Researcher: A methionine on a helix of our target, a glutaredoxin domain-containing protein, faces the nanobody, with arginine and lysine close by.

The target sequence is MVEIIMFTGDTCGKCKGAKFNLGNLPPEAKEKLNLIERNVDQDPMAKRILTEKMGLNTLPTFVIDGNYDKPLIGFEENMGKIMEVLGL

The starting nanobody is QVQLVESGGGLVQAGGSLRLSCAASRSDVRIYIMGWYRQAPGKQRELVADISEDGDTNYADSVKGRFTIARDNAKNTAYLQMNSLKPEDTAVYYCNAFLSYRGRYELWGQGTQVTVSS

Computed backbone of the complex, before any changes:
Amino acid sequence: MVEIIMFTGDTCGKCKGAKFNLGNLPPEAKEKLNLIERNVDQDPMAKRILTEKMGLNTLPTFVIDGNYDKPLIGFEENMGKIMEVLGL
Amino acid sequence: QVQLVESGGGLVQAGGSLRLSCAASRSDVRIYIMGWYRQAPGKQRELVADISEDGDTNYADSVKGRFTIARDNAKNTAYLQMNSLKPEDTAVYYCNAFLSYRGRYELWGQGTQVTVSS
């Protein structure tokens, strides 16, 4: 299992695209994925973590296996890395 | 290796008070933010309150004026004082922390049931 935290927002079109692509992964990759969404417009703590502690304002932003020191900023920019950790 | 230990839940009559506690299991951690989420049956988990290491706080609109969050940095412990409790406050309350201990990560407590009877 690979835990992927995805920071999202209510009006984030790229977040919707990322969720769609992750939802259409091959079954063997989906079995490895534990996707946890943190919507910064609905969760003020998540917003403070992203903006105040990580210094980021880009959505979506991904944190793999709880490693907040190495966020992946943007889905399209990191699709290859995300697929790689899922064994693709 | 770091755990959040929760206590203080239970059953209380409407109008009553409860105090929740959440302590980190280690003293050699830096806790940036501590807080509580709650989840009632059939509802999404929602942030109740949080407090940063410098004392800055947030509260859900539904609890403002009734709940107070505080932290004791020497004990790595947060407290949620819940006054004027309503049946609508019934939920499992989860302590949460964003911290540094050999890297930055987020921890969740096991959850504490709070039940407010009418």
């Amino acid at each position: 299992m690979v835990e992927i935290i995805m920071f999202t927002g209510d009006t984030c079109g790229k977040c919707k695209g990322a969720k769609f692509n992750l939802g259409n992964l091959p079954p063997e990759a989906k079995e490895k994925l534990n996707l946890i969404e943190r919507n910064v417009d609905q969760d003020p703590m998540a917003k403070r973590i992203l903006t105040e502690k990580m210094g980021l304002n880009t959505l979506p932003t991904f944190v793999i296996d709880g490693n907040y020191d190495k966020p992946l900023i943007g889905f399209e920019e990191n699709m290859g890395k995300i697929m790689e950790v899922l064994g693709l | 290796q770091v755990q959040l230990v929760e206590s203080g839940g239970g059953l209380v009559q409407a109008g009553g008070s409860l105090r929740l506690s959440c302590a980190a299991s280690r003293s050699d951690v830096r806790i940036y933010i501590m807080g509580w989420y709650r989840q009632a049956p059939g509802k999404q988990r929602e942030l109740v309150a949080d407090i940063s290491e410098d004392g800055d706080t947030n509260y859900a609109d539904s609890v403002k004026g009734r709940f107070t969050i505080a932290r004791d940095n020497a004990k790595n412990t947060a407290y949620l004082q819940m006054n004027s409790l309503k049946p609508e406050d019934t939920a499992v309350y989860y302590c949460n922390a964003f911290l540094s201990y050999r890297g930055r990560y987020e921890l969740w407590g096991q959850g504490t049931q709070v039940t407010v009877s009418s």

How does the pair fit together?

Modeller: Every structure and outcome here is computed, with nothing measured. Numbering runs sequentially along each chain, without an antibody scheme. The nanobody covers the target's helical Pro44, Met45, Arg48, Ile49 and Lys53, and its CDR3 reaches Arg38 on a strand and Tyr68 and Asp69 in a loop. Mutations are always in the binder, and each variant is compared with the working design, the best so far.

Researcher: In CDR3, Phe98 rests on the target's Ile49, Lys53 and Tyr68. Arg104 hydrogen-bonds to the Lys53 and Tyr68 backbone and forms a salt bridge with Asp69. Assume F98L and R104M are introduced. Is binding predicted to drop?

Modeller: Yes, sharply, and no reliable complex emerges. Shrinking a hydrophobic contact while removing a charged one may cost too much, but the effects can't be separated.

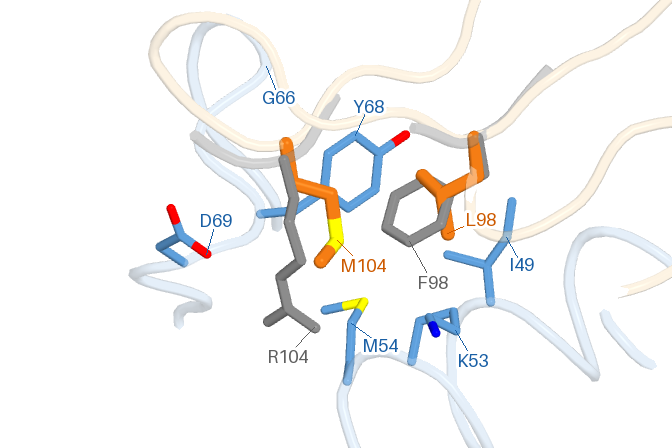
R104M and F98L near the target's Ile49, Lys53, Tyr68 and Asp69, with old side chains gray, new ones orange and target residues blue. Throughout, dashed lines are the polar contacts of just the one model drawn; the discussion ignores those that don't recur across predictions.

Researcher: Gly35 in CDR1 and Asn96 in CDR3 graze the target's Met45, and Asp56 in CDR2 grazes Arg48. A colleague thinks G35Y, D56V and N96M weaken binding. Is that so?

Modeller: The prediction agrees: it is far weaker, with no dependable pose. The larger tyrosine and methionine may crowd Met45.

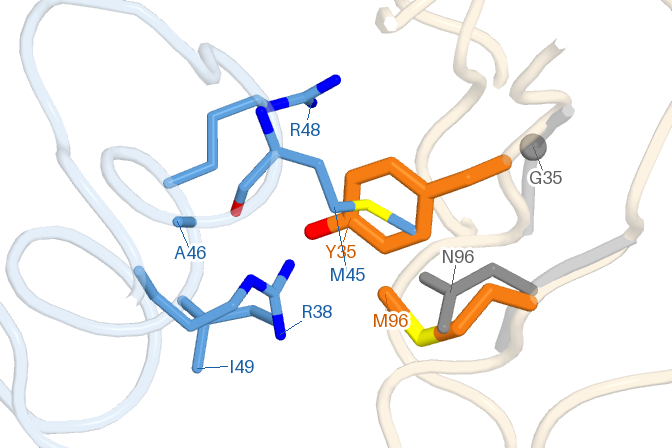
G35Y and N96M laid onto the earlier design's pose, near the target's Arg38, Met45 and Arg48.

Researcher: Ile33 in CDR1 lies against the target's Met45 and Lys53. Glu106 in CDR3 pairs with Arg38 and hydrogen-bonds to Tyr68. Is binding better after I33Y and E106W, or not?

Modeller: Not. It's predicted to be much worse, and the placement is uncertain. Tryptophan can't replace the salt bridge, and either ring might be too bulky.

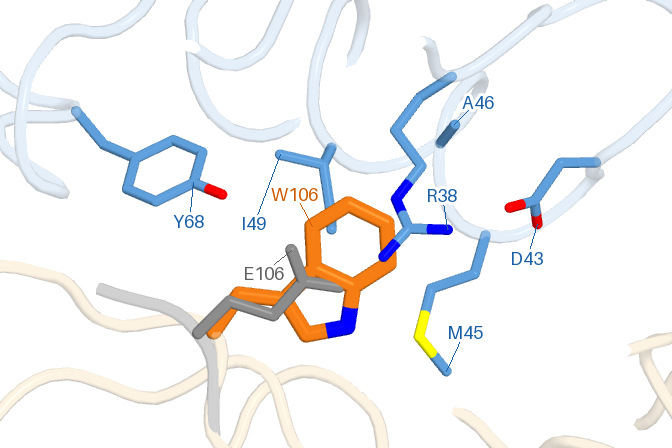
E106W beside the target's Arg38, Ile49 and Tyr68.

Researcher: Tyr32 in CDR1 touches the target's Lys53, and Ser52 in CDR2 brushes Arg48. What do Y32F and S52D do alongside F98L and R104M?

Modeller: Decline, as predicted, though milder than with the latter pair alone. Phe32 and Leu98 keep their partners. Asp52 forms salt bridges with Arg48 and Lys53 but sits near the target's like-charged Glu52. Met104 packs on Tyr68 and retains only main-chain hydrogen bonds. The new charge pairs perhaps offset part of the loss.

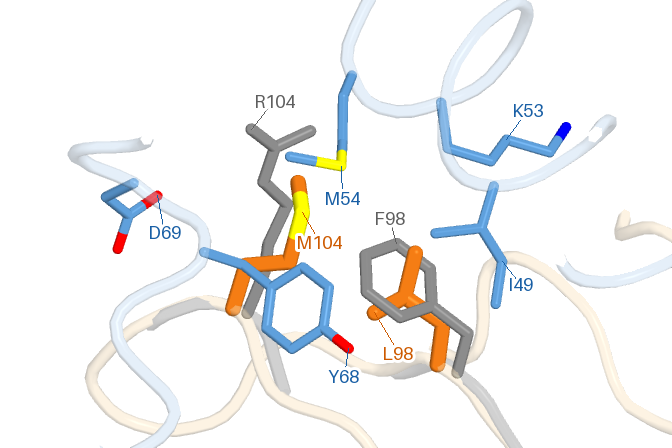
R104M and F98L with the target's Ile49, Lys53, Tyr68 and Asp69.

Researcher: Tyr32, Ile33 and Phe98 all touch the target's Lys53. True or false: Y32Q, I33F and F98I strengthen binding.

Modeller: False; modelled binding gets far weaker, with no convincing pose. Reshaping so much of the packing around one helix may spoil the fit.

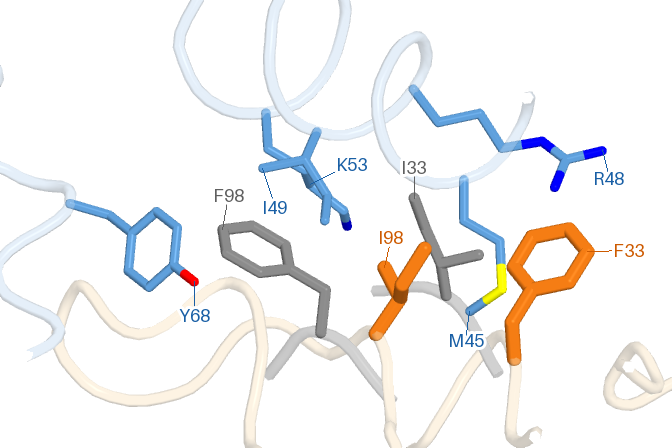
F98I and I33F near the target's Met45, Ile49, Lys53 and Tyr68.

Researcher: Suppose Y32F and I33L go in, where Tyr32 meets the target's Lys53 and Ile33 meets Met45 and Lys53. Is binding predicted to fall?

Modeller: No, it's predicted to rise, and this becomes the working design. Phe32 stays on Lys53, while Leu33 adds Arg48 and Ile49 to its contacts. Leucine branches farther from the backbone than isoleucine, which may suit this helix face, though the two mutations share the credit.

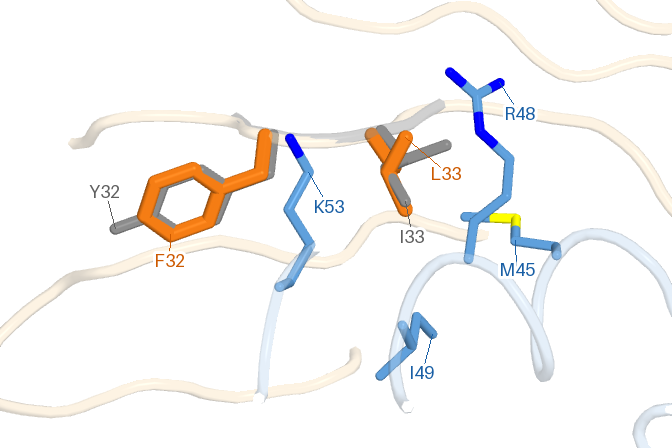
I33L and Y32F against the target's Met45, Arg48, Ile49 and Lys53.

Researcher: Ser52 still skims the target's Arg48, and Phe98 covers Ile49, Lys53 and Tyr68. My colleague expects poorer binding from S52E with F98L. Do you?

Modeller: Yes, it's predicted to be much poorer, and no pose is trustworthy. Losing the ring at 98 is again a suspect, but the glutamate could also be responsible.

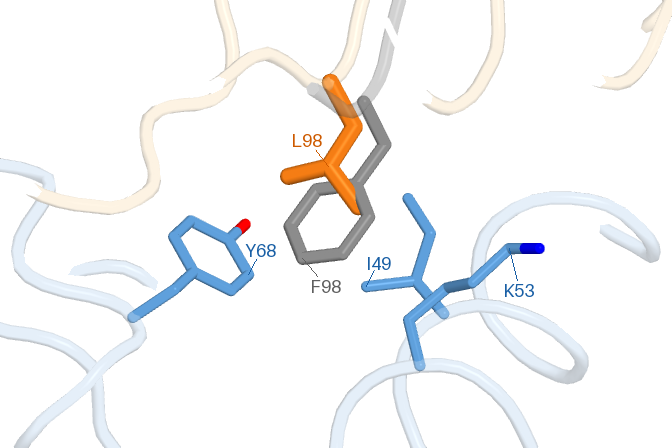
F98L near the target's Ile49, Lys53 and Tyr68.

Researcher: In CDR2, Asp50 pairs with the target's Arg48, and Asn58 just reaches Pro44 and Arg48. Arg104 still pairs with Asp69. Is binding better after D50G, N58E and R104M, or not?

Modeller: Better, by prediction, so all three are carried forward. Gly50 hardly touches Met45, while Glu58 takes over the Arg48 salt bridge and packs on Pro44 and Met45. Met104 lies along Lys53, Tyr68 and Asp69, keeping a backbone hydrogen bond to Asp69. Leu33 loses Lys53, and framework Tyr37 loses Met45. Moving the acid may give Met45 a better setting, and Arg104's charge appears dispensable in this combination.

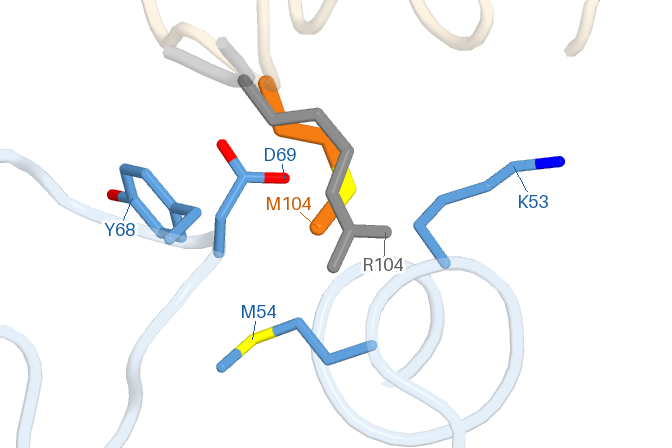
R104M with the target's Lys53, Met54, Tyr68 and Asp69.

Researcher: Ile51 in CDR2 has only a glancing contact with the target's Met45, and Phe98 keeps its usual partners. A verdict on I51M with F98V?

Modeller: Decline, and a steep one in the prediction, which yields no credible complex. Valine is probably too short to span Ile49, Lys53 and Tyr68, although I51M may contribute.

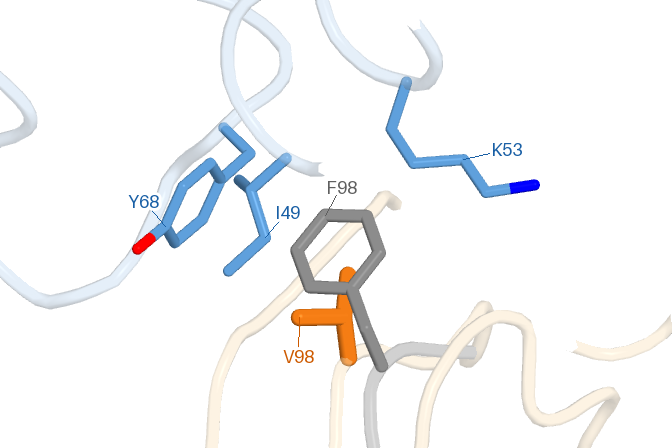
F98V near the target's Ile49, Lys53 and Tyr68.

Researcher: Ser52 brushes the target's Arg48, the binder's Glu53 pairs with the target's Lys53, and Ser100 and Tyr101 in CDR3 make no lasting contact. True or false: S52V, E53D, S100T and Y101T strengthen binding.

Modeller: True, predicted binding improves, and the working design takes all four. Val52 packs on Met45 and Arg48, and Thr100 on Lys53, while Asp53 and Thr101 have no steady partner. Phe32 gains Arg48 and Glu52. Leu33 leaves Arg48, whose salt bridge passes from Glu58 to Asp54. The added packing plausibly outweighs the lost charge pair with Lys53.

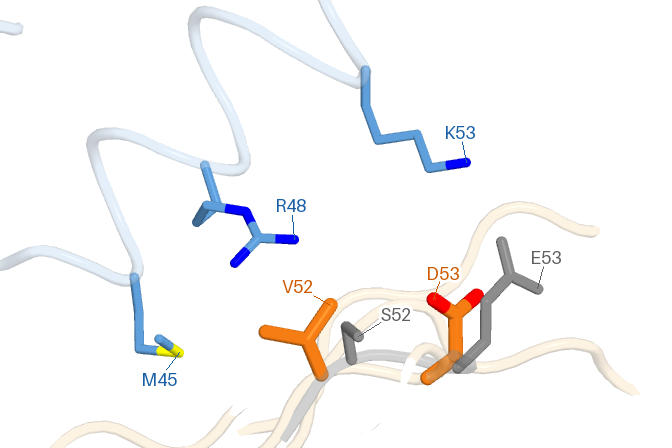
S52V and E53D beside the target's Met45, Arg48 and Lys53.

Researcher: Gly50 now grazes the target's Met45, Asp54 pairs with Arg48, Thr100 touches Lys53, and Met104 covers Lys53, Met54, Tyr68 and Asp69. Assume G50S, D54L, T100A and M104D. Is binding predicted to drop?

Modeller: Yes, heavily, leaving no reliable pose. Aspartate at 104 would trade hydrophobic packing for a negative charge near Asp69, which is one plausible cause among several.

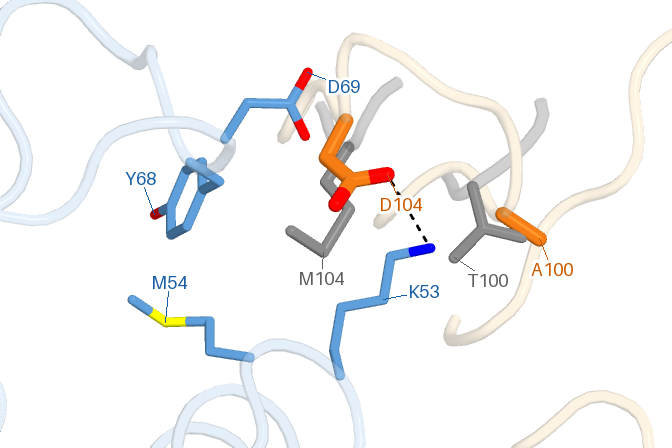
M104D and T100A near the target's Lys53, Met54, Tyr68 and Asp69.

Researcher: Gly50 is beside the target's Met45, Glu58 on Pro44 and Met45, and Phe98 on Ile49, Lys53 and Tyr68. Gly103 in CDR3 skims Asp69. Is my colleague correct that G50Y, E58W, F98I and G103H bind more poorly?

Modeller: Yes, far more poorly in the model. Tyr50 packs on Met45 and hydrogen-bonds to its backbone, and His103 bonds to Asp69. But Trp58 keeps only Pro44, Ile98 keeps only Ile49, and Phe32 and Thr100 lose contacts too. The new hydrogen bonds apparently can't repay the lost packing.

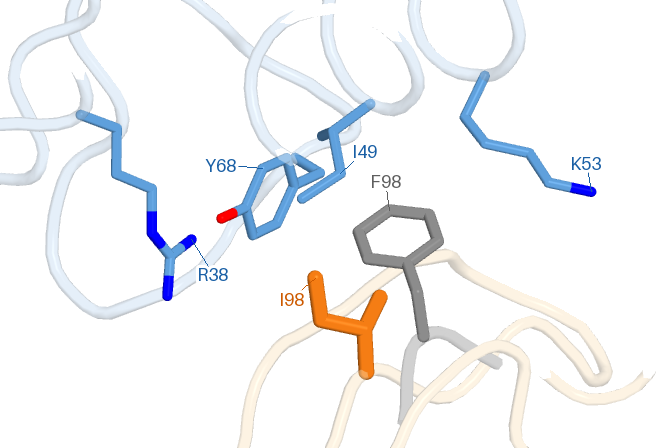
F98I with the target's Arg38, Ile49, Lys53 and Tyr68.

Researcher: Phe32 spans the target's Arg48, Glu52 and Lys53, Gly50 borders Met45, and Asp56 pairs with Arg48. Is binding better after F32Y, G50V and D56E, or not?

Modeller: Not. The prediction is much worse. Tyr32 hydrogen-bonds to Glu52 but leaves Arg48, and Glu58 replaces Asp54 in pairing with Arg48 alongside Glu56. Val50 touches Met45, as Tyr37 does again, while Leu47 and Val52 lose it. Filling position 50 may displace its neighbours, though these exchanges hardly explain so large a drop.

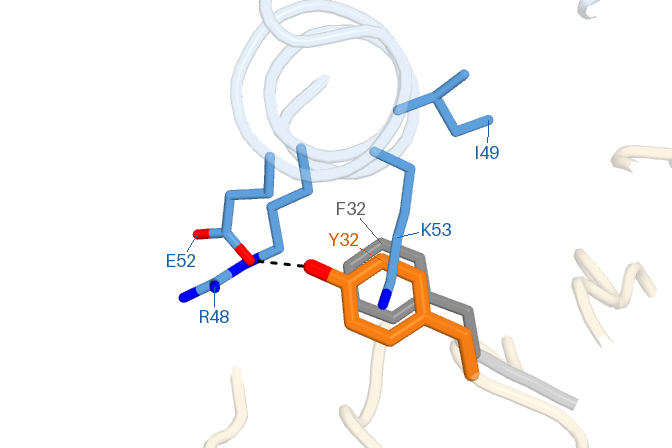
F32Y beside the target's Arg48, Glu52 and Lys53.

Researcher: Phe32 is as before, Leu33 sits on the target's Met45 and Ile49, Ile51 grazes Met45, and Glu58 covers Pro44 and Met45. A verdict on F32T, L33F, I51L and E58D?

Modeller: Decline, predicted to be large. Thr32 scarcely reaches Lys53, Phe33 loses Ile49, and Leu51 has no stable contact. Asp58 keeps its packing and pairs with Arg48, but Asp54 loses that salt bridge and Thr100 leaves Lys53. The nanobody probably fits the helix less snugly.

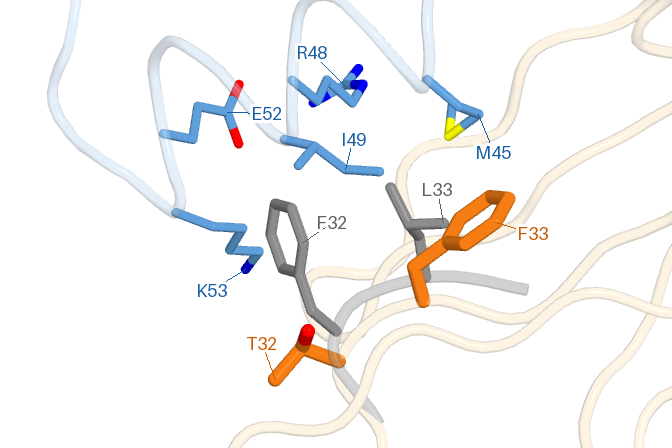
L33F and F32T near the target's Met45, Arg48, Ile49 and Lys53.

Researcher: Phe32 and Leu33 line that helix, Asp54 pairs with the target's Arg48, and Thr100 touches Lys53. True or false: F32L, L33S, D54S and T100Y strengthen binding.

Modeller: False; predicted binding is essentially unchanged, so the working design stays. Leu32 keeps only Lys53, Ser33 just brushes Met45 and Ile49, and Ser54 and Tyr100 lack steady partners. Phe98 also leaves Lys53. A new salt bridge from Asp53 to Lys53, with Asp56 and Glu58 packing on Arg48, may compensate. So lost packing at 32 and 33 isn't always costly.

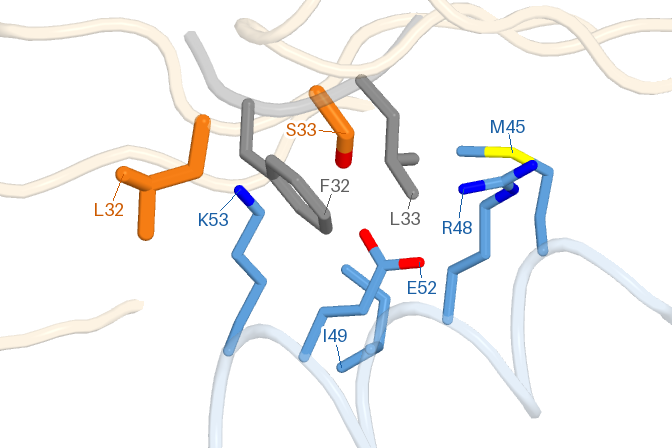
F32L and L33S near the target's Met45, Arg48, Ile49 and Lys53.

Researcher: Leu33 touches the target's Met45 and Ile49, Glu58 touches Pro44 and Met45, and Glu106 bonds to Arg38 and Tyr68. With L33M, E58I and E106F, is binding predicted to drop?

Modeller: Yes, a long way. Met33 exchanges Ile49 for Arg48, and Ile58 loses Met45. Phe106 packs on Ile49 and Tyr68 but gives up the salt bridge and hydrogen bond. That may be the main cost, since the earlier variant lacking Glu106 also fared badly.

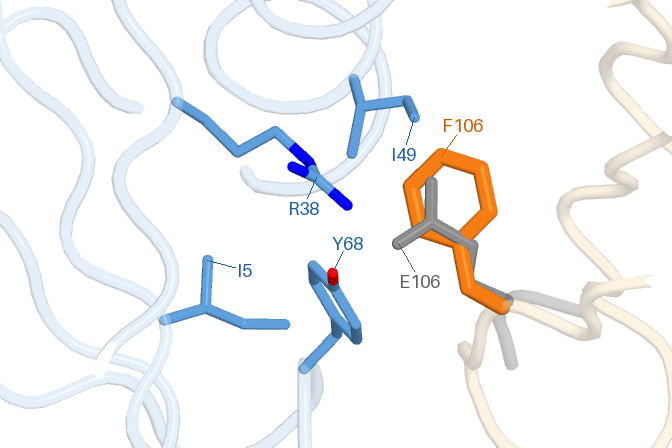
E106F with the target's Ile5, Arg38, Ile49 and Tyr68.

Researcher: Which design is best overall?

Modeller: The one carrying Y32F, I33L, D50G, S52V, E53D, N58E, S100T, Y101T and R104M. It is predicted to bind far better than the start, with a confidently modelled interface.

Its sequence is QVQLVESGGGLVQAGGSLRLSCAASRSDVRIFLMGWYRQAPGKQRELVAGIVDDGDTEYADSVKGRFTIARDNAKNTAYLQMNSLKPEDTAVYYCNAFLTTRGMYELWGQGTQVTVSS

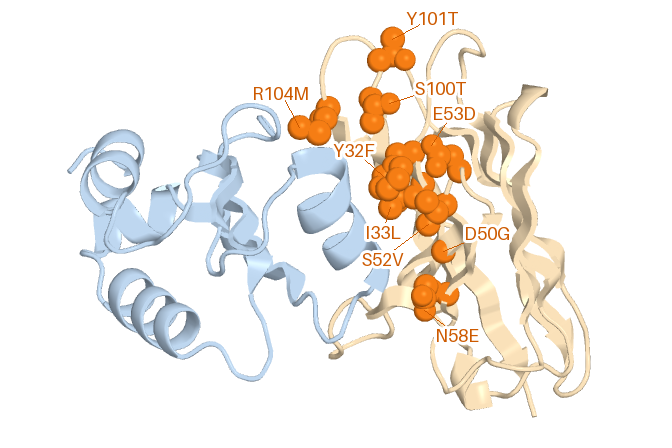
The whole final complex, with the target pale blue, the binder pale orange and side chains that differ from the start as orange spheres.

Researcher: What does this target want from a binder?

Modeller: The predictions favor close packing along its helix: the binder's Leu33, Leu47, Val52 and Glu58 around Met45, with Phe32 and Thr100 against Lys53. Phe98 bridges Ile49, Lys53 and Tyr68, and Met104 extends the cover to Met54 and Asp69. They also favor acids facing the arginines: Glu106 for Arg38, supported by Tyr37's hydrogen bonds to Arg38 and Asp43, and CDR2 acids such as Asp54 and Asp56 for Arg48, whose partner can vary.

The predictions argue against a smaller aliphatic residue at 98, an aromatic at 33 or 106, an acid at 104, and refilling position 50 once it is glycine. Every variant combines mutations, so these preferences are inferred from patterns, and none is established for a single position.